Designing a minibinder for a Corynebacterium Wbl protein

The surface that the binder covers is largely acidic, with nonpolar side chains and exposed backbone among its aspartates and glutamates. It spans helices, loops and a short stretch of strand on the target, a 4Fe-4S Wbl-type domain-containing protein from Corynebacterium.

Target sequence: MKANSTTPAPAHTWITDAACIEDDPRDYDVDAPFLRALSEKQLDSTYAWQRITNLKCTACPVAHLCAVDALHHKDIEVFRGGLPMFSRHSRGPSLRRIIEPLLHRVAAGESVEELQTIAFGALLRYVSK

The starting binder, a helical minibinder of 63 residues: QSSRYNGSLGFTREQALIPQELIKKAKASAEGLEEAKRAARRELTPEQAEKVIEILEILAARR

All structures and outcomes here are computed, not measured. Each variant changes the binder and is compared with the baseline, the best design up to that point.

1. Q: What does Lys51Phe do in the third helix? A: It is predicted to be very harmful. The lysine rests against target His12, whereas the phenylalanine variant cannot be placed reliably on the target, leaving no contacts to explain the result. The starting design remains the baseline.

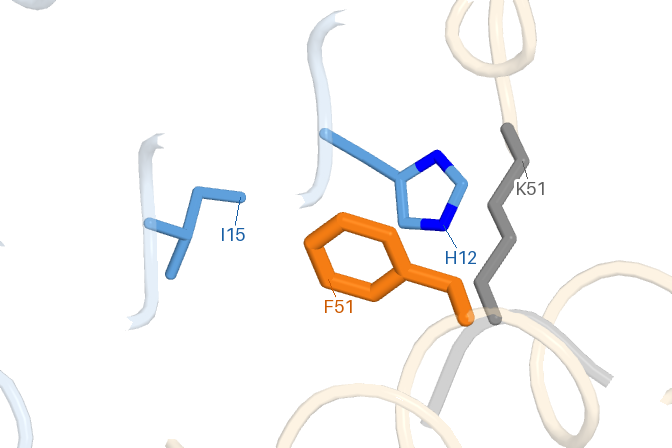
Lys51Phe is laid onto the earlier design's pose, with the old side chain gray, the new one orange, and target His12 and Ile15 blue. Here and below, any dashes link polar atoms that lie close in one sampled model; the description keeps to bonds found in a majority of the models.

2. Q: How does Glu14Asp, in the first helix, fare? A: It is predicted to be harmless, with no real gain. Neither acidic side chain keeps a contact with the target, which may explain why length matters little here. Although binder Ser2 gains a hydrogen bond to the backbone of target Ile76, the baseline stands.

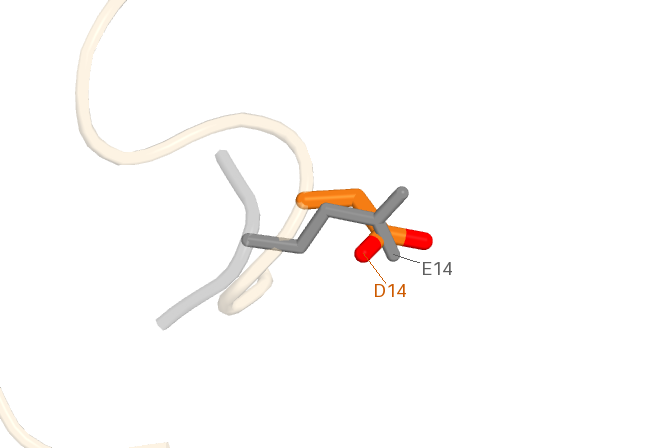
Glu14Asp is shown with no target residue close enough to draw.

3. Q: What follows from Gln20Trp, further along that helix? A: It is expected to enhance affinity and is carried forward. Like glutamine, tryptophan hydrogen-bonds to the backbone of target Glu22 and Asp23, but its packing extends beyond Asp24 to Asp23 and Pro25. The broad ring probably covers this stretch better, even though binder Tyr5 and Ala16 lose touch with that proline.

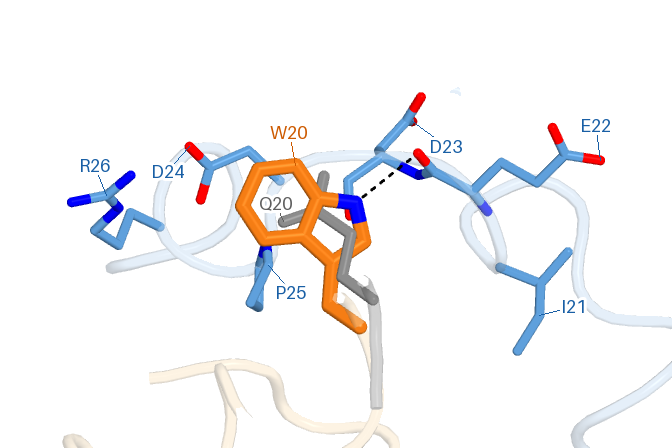
Gln20Trp is shown beside target Glu22, Asp23, Asp24 and Pro25.

4. Q: What does Lys51Phe do on this baseline? A: It greatly outperforms the baseline in silico and is kept. The position trades contact with target His12 for Ile15, a natural partner for a nonpolar ring. Elsewhere, binder Arg4 and Ser8 gain hydrogen bonds, and Ala16 returns to target Pro25. Only binder Trp20 distinguishes this design from the first variant, so the benefit appears to depend on it.

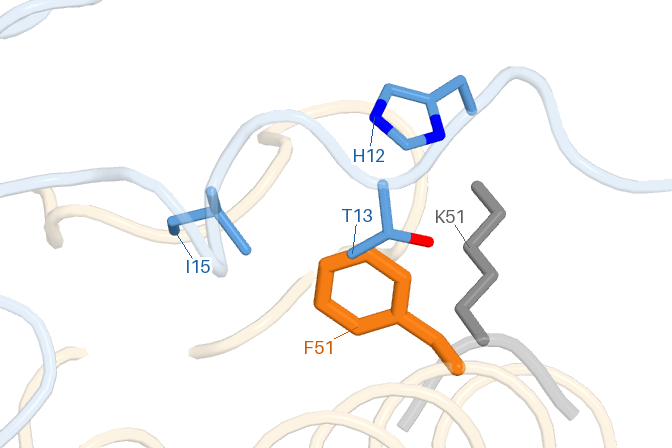
Lys51Phe appears with target His12, Thr13 and Ile15.

5. Q: What about Arg62Ser, near the binder's C-terminus? A: The predicted effect is negative, so arginine stays. It forms a salt bridge with target Asp17, lies against Thr16 and hydrogen-bonds to that threonine's backbone. Serine keeps none of this, presumably because it lacks both the reach and the charge.

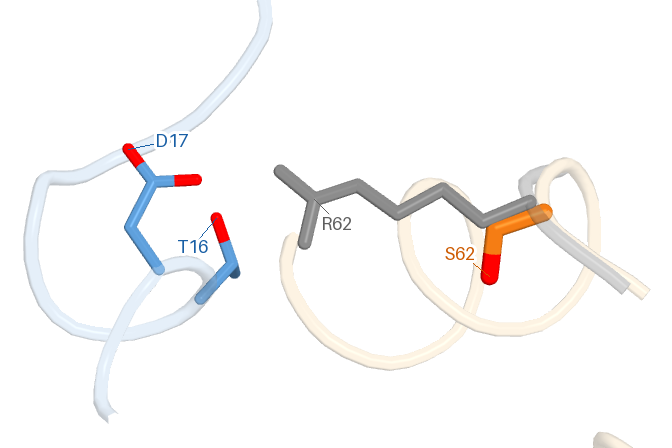
Arg62Ser is drawn with target Thr16 and Asp17.

6. Q: How does the N-terminus respond to Gln1Phe? A: The variant underperforms in silico and is dropped. Glutamine only grazes target Glu77, and phenylalanine only grazes Asp29. The cost may lie further along the loop, where binder Ser2 loses its hold on target Asp75 and Ile76, and binder Arg4 its bond to the backbone of target Asp24.

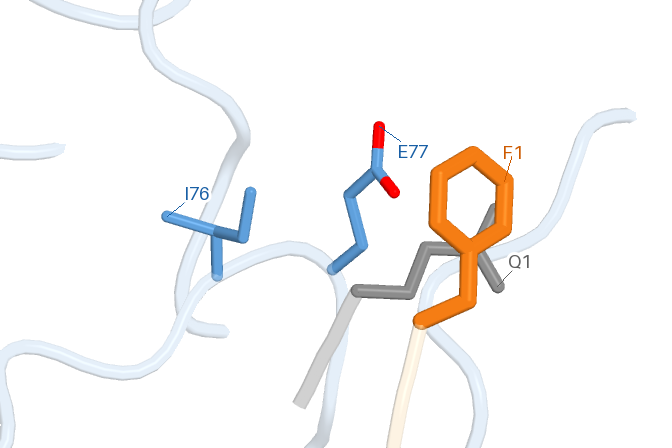
Gln1Phe is shown near target Ile76 and Glu77.

7. Q: What happens with Leu17Asp in the first helix? A: It is expected to reduce affinity sharply, and leucine is retained. Leucine nestles against target Pro25 and Arg26. Aspartate makes a salt bridge with that arginine, but gives up the packing and brings its negative charge close to target Asp24. These costs seem to outweigh the new ion pair.

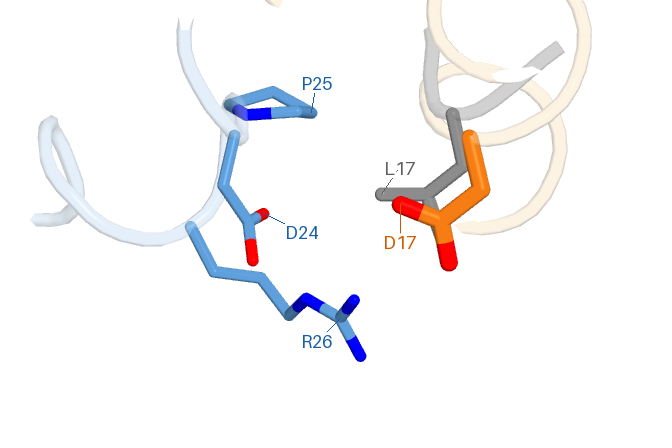
Leu17Asp appears beside target Asp24, Pro25 and Arg26.

8. Q: What comes of Tyr5Ile in the N-terminal loop? A: It is predicted to be damaging and is set aside. Tyrosine leans on target Ile15, while the shorter, branched isoleucine finds no lasting partner. Binder Ser3 and Arg4 also lose hydrogen bonds to the target, suggesting that the ring helps position the loop.

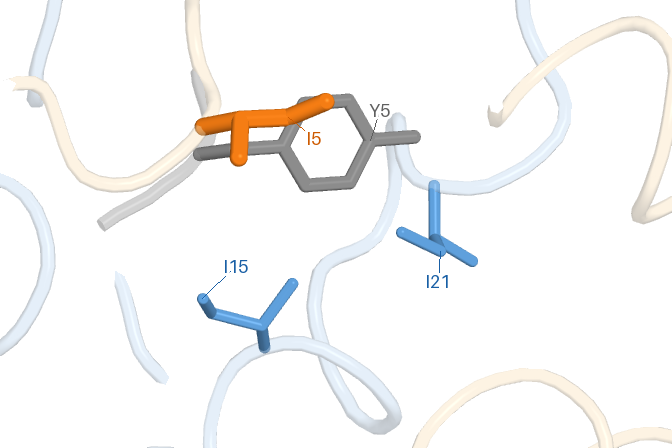
Tyr5Ile is drawn with target Ile15 and Ile21.

9. Q: How does the combination Phe11Leu/Glu14Asp/Leu44Phe fare? A: It is predicted to be advantageous and becomes the baseline. Neither loop position, 11 or 44, nor helical position 14 touches the target steadily, before or after. The binder's N-terminal loop changes partners, however: Gln1 gains hydrogen bonds to target Asp29 and the Glu77 backbone, and Asn6 to target Asp75, while binder Ser3, Arg4 and Ser8 lose others. The effect looks indirect, and no single change can be credited.

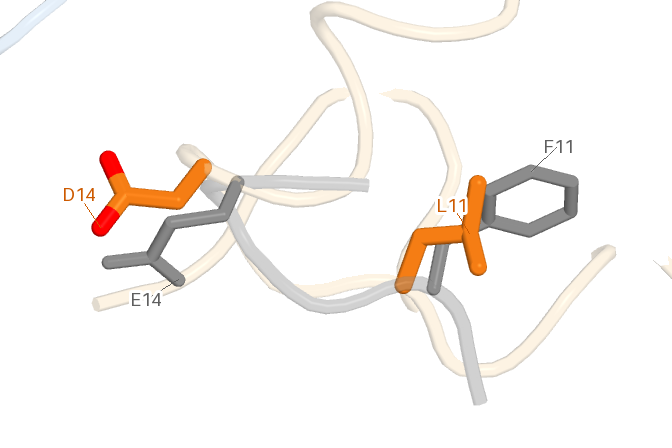
Phe11Leu and Glu14Asp are shown with no target residue near enough to draw.

10. Q: What is the effect of Arg4Ile in the N-terminal loop? A: The predicted effect is strongly negative, so the baseline holds. Arginine now hydrogen-bonds to the backbone of target Cys20, Ile21 and Asp23. Isoleucine packs against target Ile15 and Cys20, but its side chain cannot donate hydrogen bonds, and binder Gln1 loses its contacts too. Arginine probably anchors the loop.

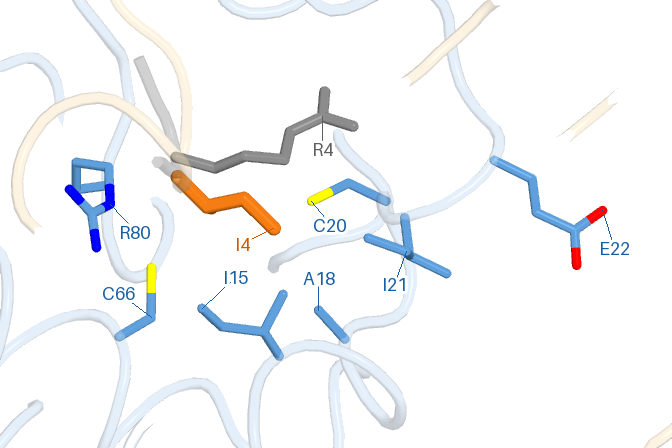
Arg4Ile is shown among target residues including Ile15, Cys20 and Ile21.

11. Q: And Gly7Arg, in the same loop? A: It underperforms by a wide margin in silico and is not kept. Glycine just brushes target Asp69 and His73, whereas arginine packs against His73 and Asp75, bonding to the former through its backbone and forming a salt bridge with the latter. Yet binder Gln1 and Ser2 lose contacts with target Glu77 and Asp75, respectively. Fitting a large side chain here may distort the loop.

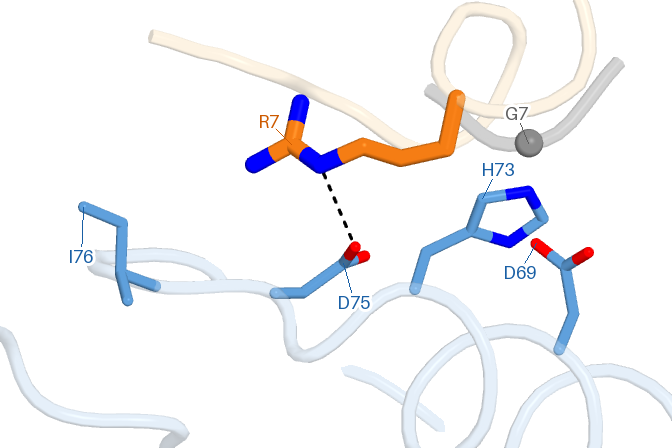
Gly7Arg appears with target Asp69, His73, Asp75 and Ile76.

12. Q: What does the charge reversal Glu54Lys do in the third helix? A: It is predicted to be tolerated, about level with the baseline, which stays. Glutamate touches and hydrogen-bonds to target His12, while lysine makes no persistent contact. That hydrogen bond apparently contributes little.

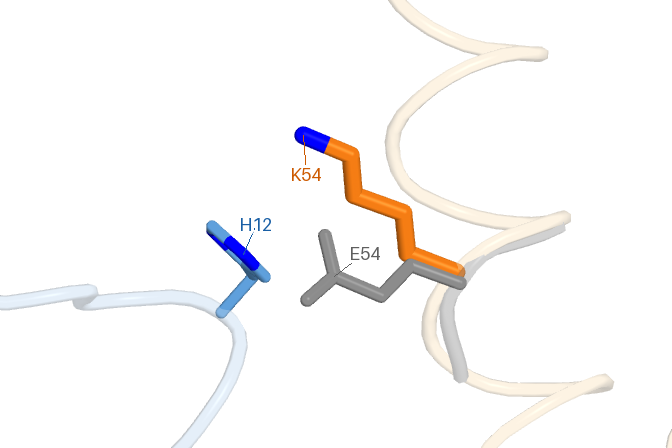
Glu54Lys is drawn beside target His12.

13. Q: How does Arg13Gln/Leu17Phe/Phe51Tyr, spanning the first and third helices, compare? A: It is predicted to be severely damaging and is discarded. In the baseline, binder Arg13 forms a salt bridge with target Asp29 and joins Leu17 against target Pro25 and Arg26, while binder Phe51 now lies on target Ala11 and His12. The variant has no dependable modelled position on the target, and the blame cannot be assigned to any one change.

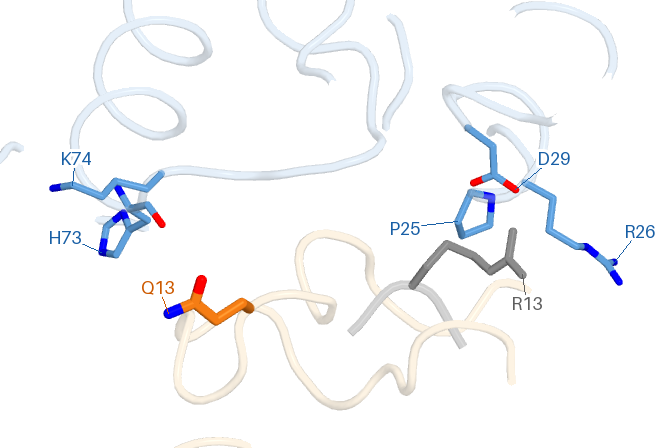
Arg13Gln is laid onto the earlier design's pose, near target residues including Pro25, Arg26 and Asp29.

14. Q: What about Leu17Val, a smaller nonpolar residue? A: It is expected to reduce affinity greatly, so leucine remains. Where leucine packs against target Pro25 and Arg26, valine scarcely reaches the proline, and binder Gln1 loses its contacts as well. Valine seems too short for this site.

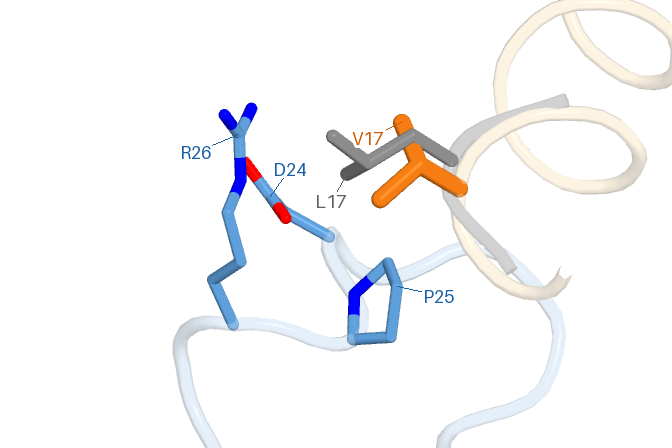
Leu17Val is shown with target Asp24, Pro25 and Arg26.

15. Q: What results from Ile55Ser in the third helix? A: The change is predicted to be highly harmful and is left out. Isoleucine covers target Ile15 and Thr16, whereas small, polar serine only skims Thr16. Lost nonpolar packing is the likely cause, though contacts also shift elsewhere, including losses at binder Gln1.

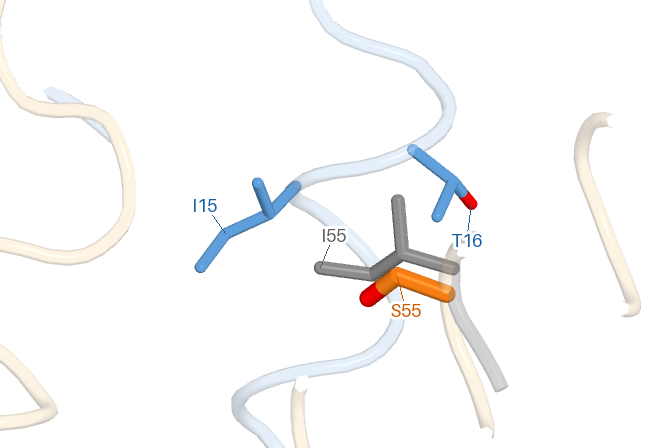
Ile55Ser appears next to target Ile15 and Thr16.

16. Q: How does Leu17Met, with its unbranched side chain, fare? A: It underperforms heavily in silico, leaving the baseline in place. Methionine meets target Pro25 and Arg26 just as leucine does, so the local contacts do not explain the result. The binder's N-terminal loop gains some contacts while losing those of Gln1, hinting that leucine's exact shape helps seat the whole binder.

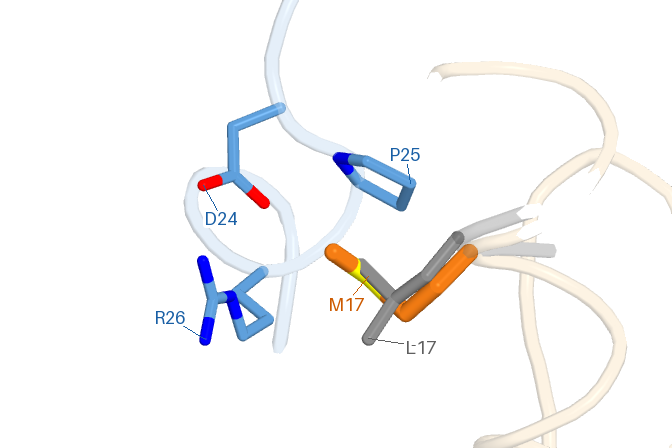
Leu17Met is drawn with target Asp24, Pro25 and Arg26.

The best design overall is variant 9, which carries Phe11Leu/Glu14Asp/Gln20Trp/Leu44Phe/Lys51Phe. It far outperforms the start in silico, and its interface is predicted with confidence.

Final sequence: QSSRYNGSLGLTRDQALIPWELIKKAKASAEGLEEAKRAARREFTPEQAEFVIEILEILAARR

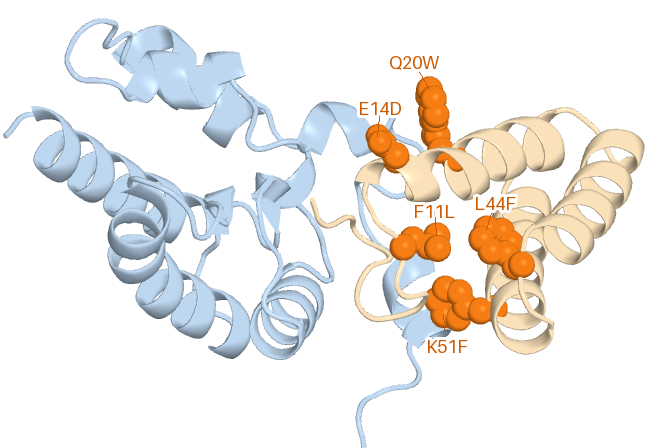
The whole final complex shows the target in pale blue, the binder in pale orange, and side chains that differ from the start as orange spheres.

The predictions favor a binder that covers two patches with well-fitted nonpolar side chains. Around target Pro25, that means a broad tryptophan at binder position 20 and specifically leucine at 17. Along the target helix from Ala11 to Thr16, it means isoleucine at binder position 55 and, once Trp20 is present, phenylalanine at 51.

Around these patches, they favor arginines that reach acids or exposed backbone: binder Arg62 at target Thr16 and Asp17, and binder Arg4 at the target's Cys20 loop. Binder Arg13 pairs similarly with target Asp29, though it is never changed alone. The binder's N-terminal loop does better with polar Gln1, aromatic Tyr5 and tiny Gly7, while positions 14 and 54 accept the changes tried.

The things to avoid are shortening the side chains that do the packing, placing negative charge beside target Asp24, and gaining a salt bridge at the expense of contacts already in place.